Side-chain swaps in a minibinder for AAEL007149-PB

The target is AAEL007149-PB from Aedini, possibly just one domain of it.

Target sequence: MITDALGDLEKCVDTAGTQLDSLALKITDVEKNLDENDMEGLETGMMELLESVTEVKNEYQNLRKDLQEVQQLQKEMTCSLRICHFHSIREEPDQIV

Starting binder sequence: MKKKKIIIIKALILIIAILRKALRRAKKLIRIIKKGDGKDGKIGPNIKKIKKALKKAVKILNKLDDDDDDEELEELIEEFEEEEEDD

Predicted starting complex, target first:
Amino acid sequence: MITDALGDLEKCVDTAGTQLDSLALKITDVEKNLDENDMEGLETGMMELLESVTEVKNEYQNLRKDLQEVQQLQKEMTCSLRICHFHSIREEPDQIV
Amino acid sequence: MKKKKIIIIKALILIIAILRKALRRAKKLIRIIKKGDGKDGKIGPNIKKIKKALKKAVKILNKLDDDDDDEELEELIEEFEEEEEDD
């Protein structure tokens, strides 16, 4: 379960990174249109940029959700391991492994 | 309206910087959890820092959507740019 949640988080991080790279390229294109005084390209570029912002917002919400899931599972796993380990130490000294 | 577009571009550049830093921290966090040694005490603080960065980015994004005063957005951008230099 935690390994699945970590995998989801890792994919979300990779997806978000790709989206930020794409957004940065769109910003560069928009800055170029602005410098060249290409107002038609600027308007189109700004519209595409703002659409990408919505995608970033959505992926960001997914990232936050995945992060909270990993945090919760990590806490549960740590607590469970301590309880198991404590009982093994007290009652069963042959902890082979 | 060219000025408004320039302010939006500056805001998005800042958002990218904030989020890239947060993603690097998230990658580090994943490695810490996978390693599973005694460094669990660093997991909570790292998650908190990532969530704080995400909150900053959302705050800027909401200002872009609200069609707020350009001056307020510029002030917010300058404030967060100073904070990002320290992190």

Every structure and outcome here is a model's prediction, and none comes from an experiment.

In the binder's second helix, I50 rests against target L67 and L61 against target K57. How does a mutant with I50R and L61V stack up against the parent sequence, our best design so far? Far behind it in predicted binding. The model cannot place this mutant reliably. A charge beside a leucine may be costly, as may the shorter reach of valine, but we cannot separate the two.

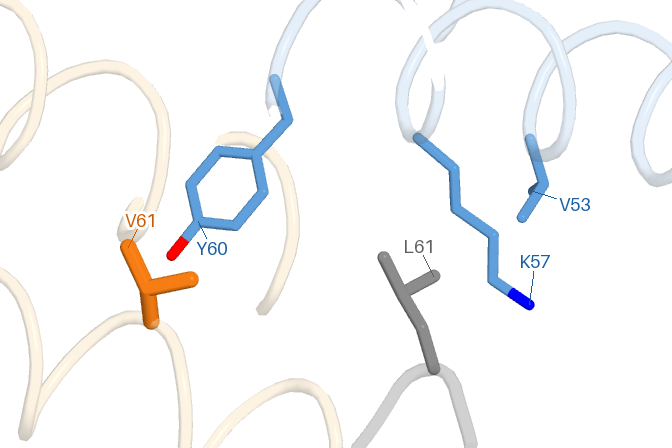
L61V laid onto the parent's pose, with the old side chain gray, the new one orange, and target V53, K57 and Y60 blue. Throughout, dashed lines are the polar contacts of just the one model drawn; the text follows the consensus of the predictions, so the two can differ.

In the binder's first helix, L23 meets target V13 and A16, while A57, in its second, has no lasting contact. Are L23F and A57V likely to gain or lose affinity? They are predicted to lose it. The phenylalanine keeps both partners and adds target G17, L20 and L63, and V57 still makes no steady contact. Touching more need not mean fitting better, and the ring may crowd this spot.

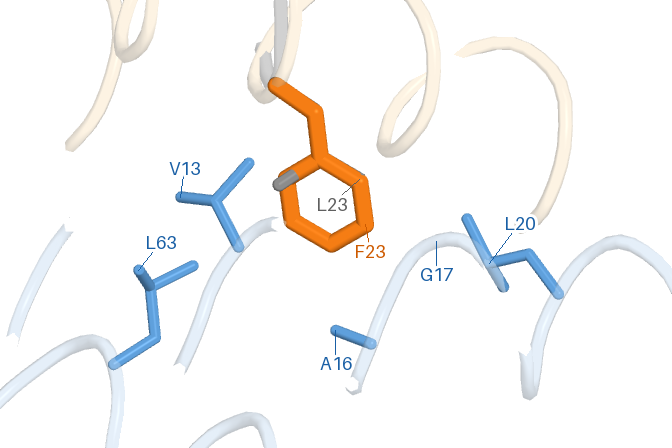
Binder L23F with target V13, A16, G17, L20 and L63.

Binder L12 lies against target I27, L49 and V53, and binder I50 against L67. Is it true that L12M with I50V would impair recognition? No, predicted recognition stays steady. Methionine keeps those partners and adds target L23, valine still reaches L67, and binder L61 picks up target V56. Both swaps preserve hydrophobic character, which may be enough here.

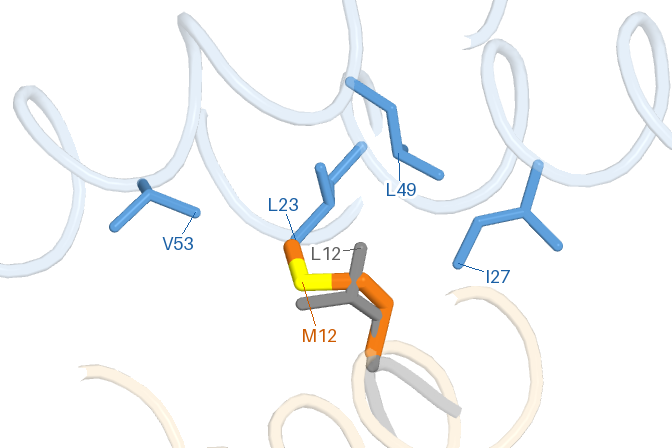
Binder L12M with target L23, I27, L49 and V53.

Imagine L12Y at that same hydrophobic patch, together with I16V, which shortens a first-helix residue touching target L23 and A24. How would affinity compare? It is predicted to be roughly unchanged. Tyrosine retains the leucine's partners, while valine shifts to target L20 and L23. Target Y60 gains contacts with binder L19 and L23 but loses binder V58, so small rearrangements may be cancelling out.

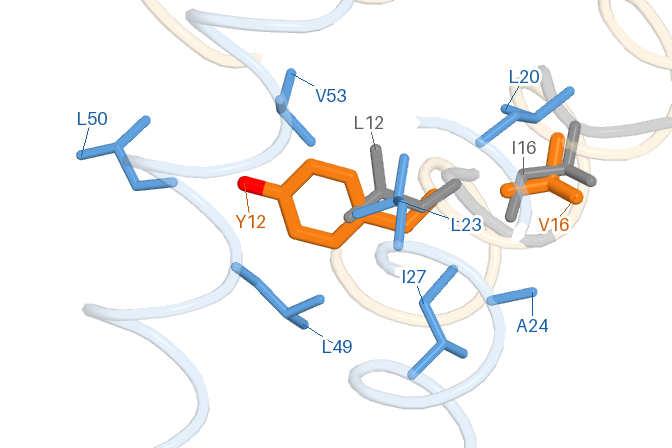
Binder L12Y and I16V with target L20, L23, A24, I27, L49, L50 and V53.

Binder I18 has no regular partner, whereas K51, in the second helix, touches target L67 and hydrogen bonds to Q71. Gain, loss or no change from I18V and K51E? Essentially no change in predicted binding. V18 stays out of contact, and the glutamate only grazes target L67, Q68 and Q71. Perhaps the lost hydrogen bond matters little, or a new one from binder N62 to target K57 compensates.

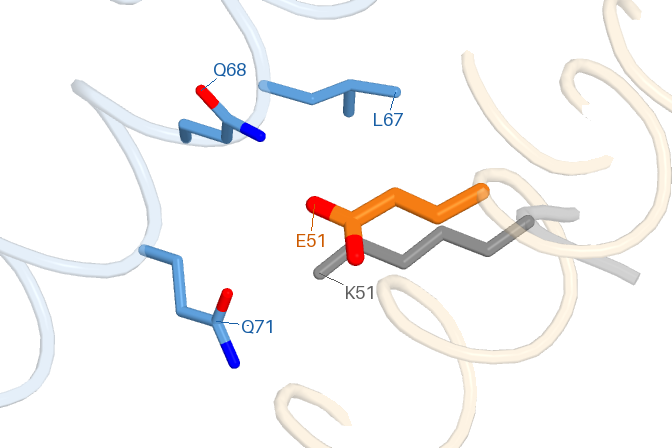
Binder K51E with target L67, Q68 and Q71.

Along the first helix, binder R20 forms a salt bridge with target D21, and binder K27 leans on target V13. Where do R20D and K27V stand against the parent sequence? Behind it in modelled binding. The salt bridge is gone, D20 merely brushes target L20, and V27 hardly reaches V13. Placing a negative charge near target D21 is a plausible cause, though the shorter valine may contribute.

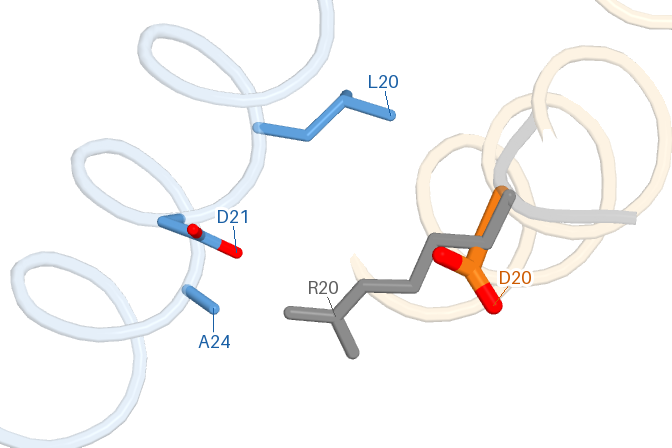
Binder R20D with target L20, D21 and A24.

Binder I16 contacts target L23 and A24, and binder I47, in the second helix, contacts L67 and Q71. Should we expect I16E and I47A to gain or lose affinity? Probably neither, as computed affinity holds. Glutamate lies against target L20 and A24, and alanine keeps both of the isoleucine's partners. The glutamate may be packing with its carbon stem while its charge stays in water.

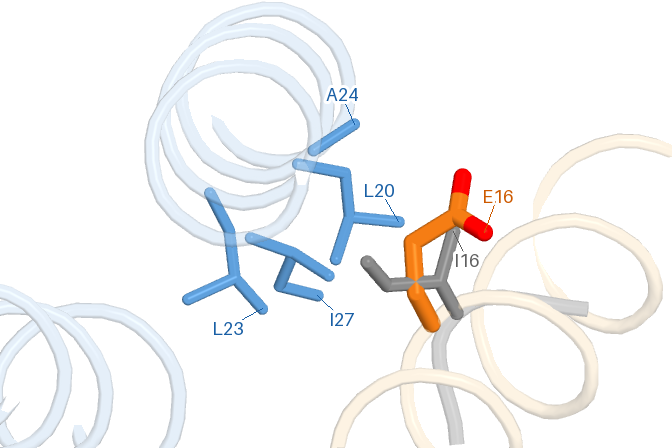
Binder I16E with target L20, L23, A24 and I27.

Binder K34, late in the first helix, makes a salt bridge with target E10, and binder L61 touches target K57. Would K34R with L61F impair recognition? No, recognition is predicted to improve, and both swaps enter the parent sequence. Arginine preserves the salt bridge, while phenylalanine reaches target V53 as well as K57. That extra hydrophobic cover is an appealing explanation, but the swaps arrive together, so neither can claim the gain alone.

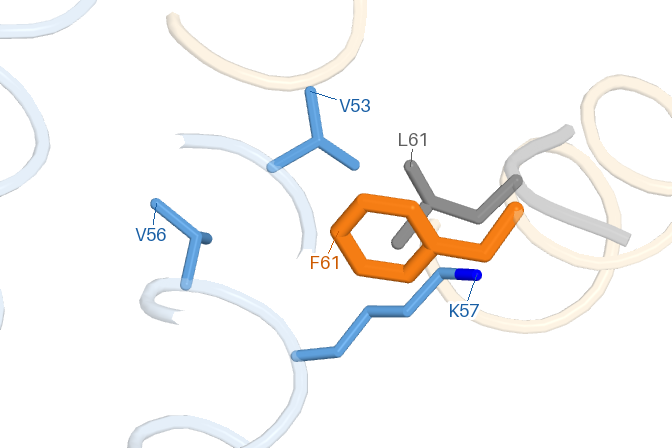
Binder L61F with target V53, V56 and K57.

Binder I13, in the first helix, touches target I27, and binder L54, in the second, sits among target Y60, L63 and R64. Suppose we change only these, with I13T and L54F. How would affinity compare? It is predicted to be higher, and this mutant becomes the parent sequence. Threonine scarcely meets I27, phenylalanine keeps the leucine's neighbors, and binder L23 now reaches target L63. The ring may suit a surface built from tyrosine, leucine and an arginine stem, although I13T could play a part.

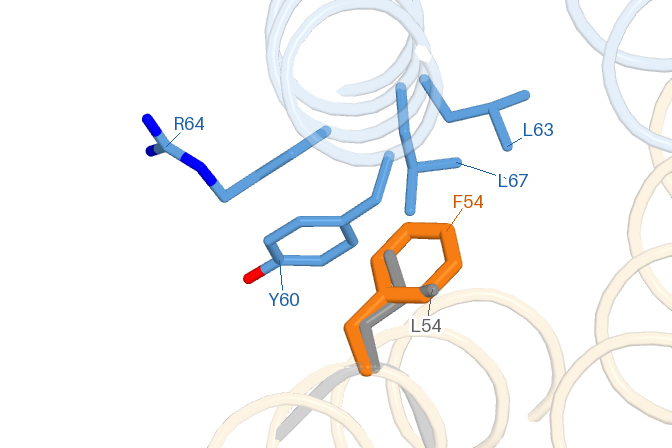
Binder L54F with target Y60, L63, R64 and L67.

Binder L23 now touches target V13, A16 and L63, while binder D67 sits in a loop without a steady partner. Do L23H and D67G bring a gain, a loss or no change? A large predicted loss. Histidine hydrogen bonds to the backbone of target V13 and touches V13 and G17, but gives up A16 and L63. Target Y60 also trades binder V58 for L19. One hydrogen bond probably cannot repay putting a polar ring in a hydrophobic site, and the glycine, though out of contact, may loosen the loop.

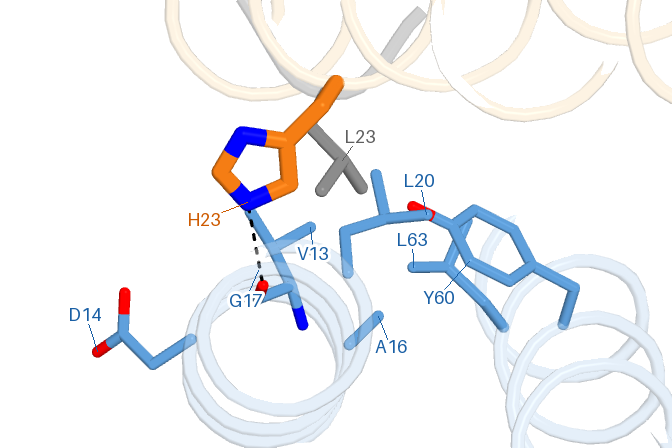
Binder L23H with target V13, A16, G17, L20, Y60 and L63.

Binder R20 pairs with target D21, and binder F54 nestles against Y60, L63 and R64. How does a mutant with R20K and F54L measure up to the parent sequence? It falls behind in predicted binding. Lysine keeps the salt bridge and adds target L20. Leucine keeps the ring's partners and makes a backbone hydrogen bond to Y60. The contacts do not explain the drop, though leucine may fill the site less fully.

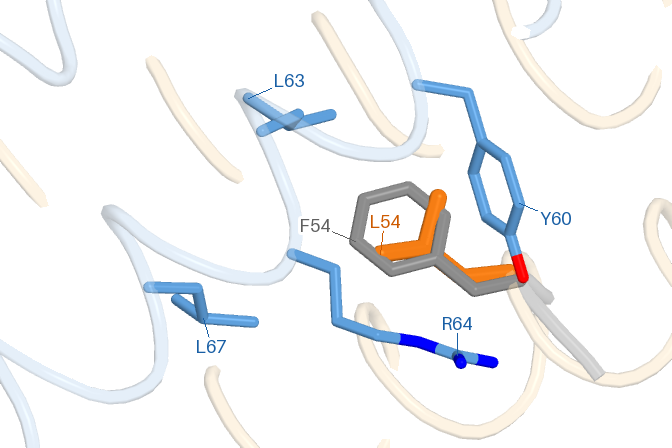
Binder F54L with target Y60, L63, R64 and L67.

Binder I9, early in the first helix, touches target V30 and E31, and binder I43, early in the second, touches Q74. Is affinity likely to rise or fall with I9M and I43D? It is expected to fall. Methionine keeps the same partners, and aspartate hydrogen bonds to target Q74, which also gains contacts with binder I33 and G38. No lost partner accounts for this. The cost may lie in stripping water from aspartate or in ordering a flexible methionine.

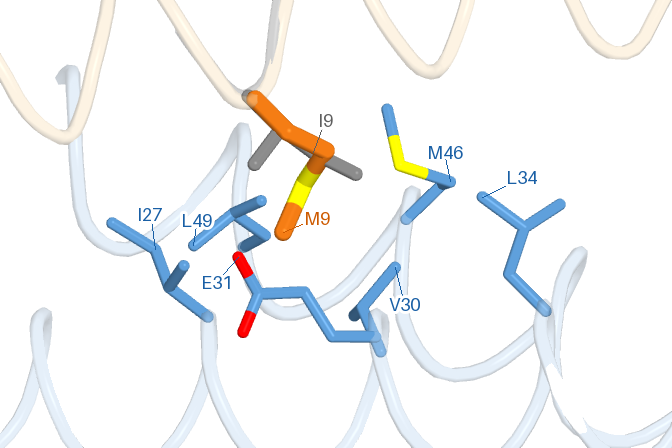
Binder I9M with target I27, V30, E31, L34, M46 and L49.

Binder A26, in the first helix, only skims target V13, and binder R34 bridges to E10. Is it true that A26R with R34M would impair recognition? True, and severely, in the prediction. No dependable bound structure emerges. Methionine cannot form the salt bridge, and arginine may be too large for the space alanine occupies, so either or both could be responsible.

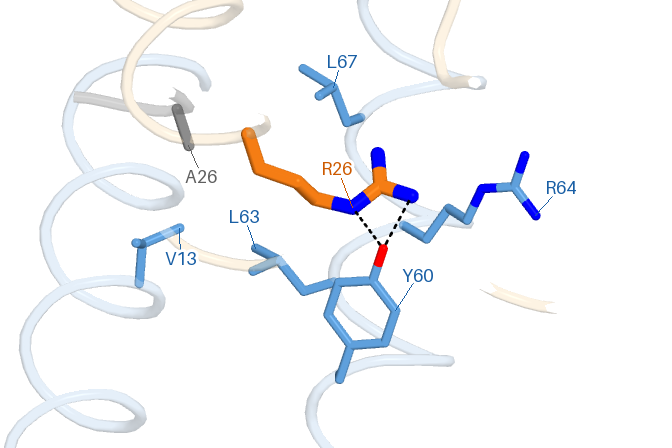
Binder A26R with target V13, Y60, L63, R64 and L67.

Picture I9L, where the binder meets target V30 and E31, alongside V58A, where its second helix meets target Y60. What happens to affinity? It is modelled as comparable, and the parent sequence stays. Leucine touches target I27 and V30, binder L12 regains I27, and alanine all but leaves Y60. The valine's contact seems dispensable, unless the new packing around I27 offsets its loss.

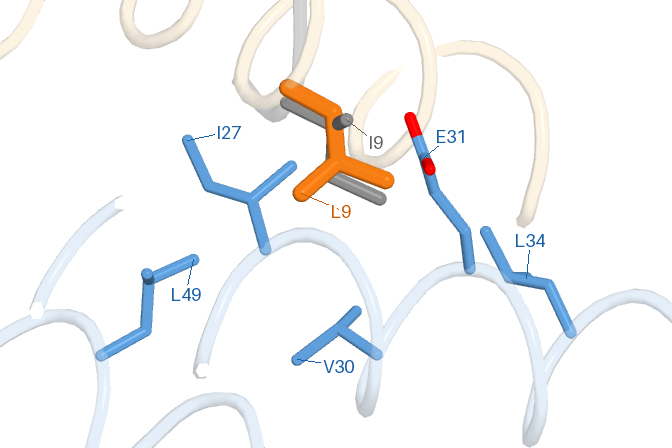
Binder I9L with target I27, V30, E31, L34 and L49.

Return to binder R34, paired with target E10, and binder F54, against target Y60, L63 and R64. Gain, loss or no change from R34K and F54L? A predicted loss. Lysine holds the salt bridge and adds target L6. Leucine keeps Y60 and R64, with a backbone hydrogen bond to Y60, but target L63 loses touch with binder positions 54 and 23. Both mutants containing F54L fall behind, which suggests the ring matters, though neither isolates it.

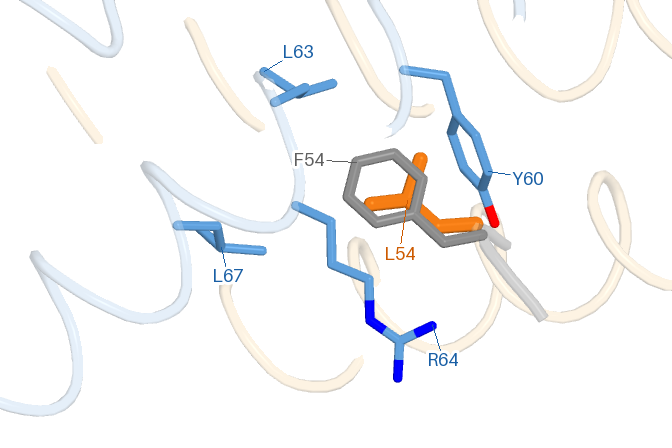
Binder F54L beside target Y60, L63, R64 and L67.

Binder K2, at the start of the first helix, touches target L34 and hydrogen bonds to N37, while binder L12 meets L49 and V53. How do K2M and L12M stack up against the parent sequence? Behind it in computed binding. M2 lies against target L34, M39 and L42 but loses the hydrogen bond, and M12 adds target L23 and I27. Since L12M is tolerated alongside I50V in an earlier parent, suspicion leans toward K2M.

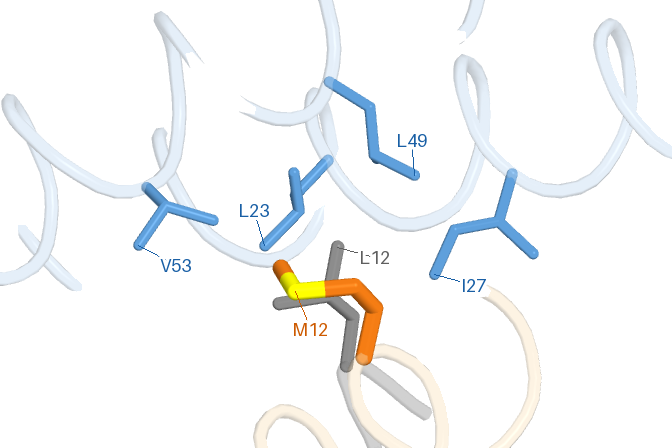
Binder L12M beside target L23, I27, L49 and V53.

Take binder K2 again, with its partners L34 and N37, and binder F61, which covers target V53 and K57. Are K2E and F61A likely to gain or lose affinity? The prediction is that they lose it. Glutamate drops the hydrogen bond and only brushes target L34, M39 and L42. Alanine keeps K57 but cannot reach V53, and binder L23 slips off target L63. Either swap could be costly, and a new hydrogen bond from binder N62 to target K57 apparently does not make up the difference.

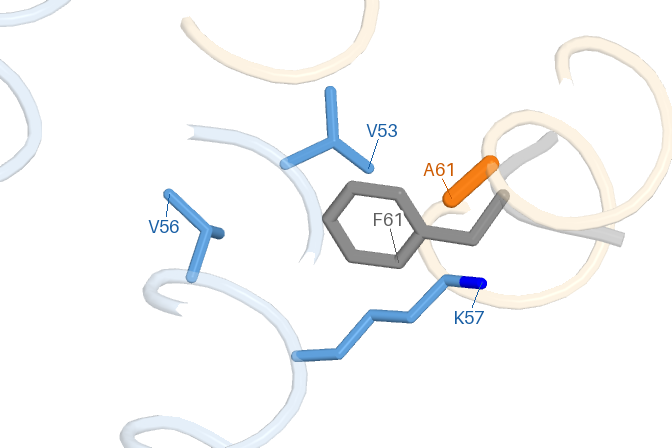
Binder F61A with target V53, V56 and K57.

The best design overall carries I13T, K34R, L54F and L61F, and it is predicted to bind far better than the start, with a confidently modelled interface.

Final binder sequence: MKKKKIIIIKALTLIIAILRKALRRAKKLIRIIRKGDGKDGKIGPNIKKIKKAFKKAVKIFNKLDDDDDDEELEELIEEFEEEEEDD

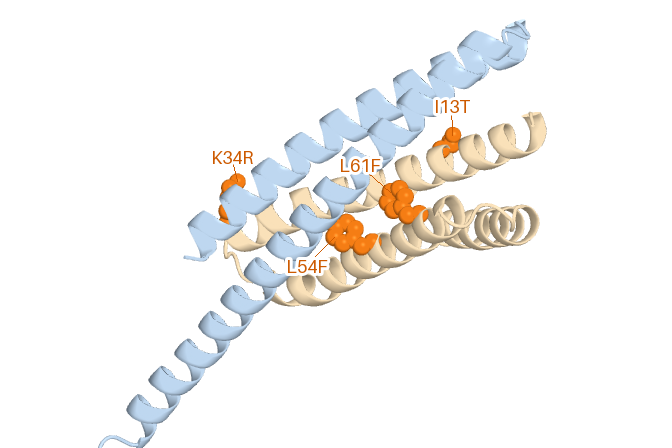
The whole final complex, with the target pale blue, the binder pale orange, and side chains that differ from the start as orange spheres.

So what does this target want? The predictions favor two binder helices laying hydrophobic side chains along the target's own. On the first, binder positions 9, 12, 19, 23 and 30 cover nonpolar surface. Position 12 appears to accept several large side chains, whereas position 23, facing target V13, A16 and L63, fares best as leucine. On the second, the predictions favor phenylalanine at 54, against target Y60, L63 and R64, and at 61, against V53 and K57, with isoleucine or valine at 50 beside target L67.

Around this core they favor arginines at binder positions 20 and 34, opposite target D21 and E10, and lysine at 2 for target N37. Binder positions 13, 16, 47, 51 and 58 look more forgiving. Because every swap comes with a companion, these preferences remain inferences. With that caution, the predictions argue against removing those salt bridges, shrinking either phenylalanine, putting a ring at binder position 23, or introducing arginine at 26 or 50 or aspartate at 43.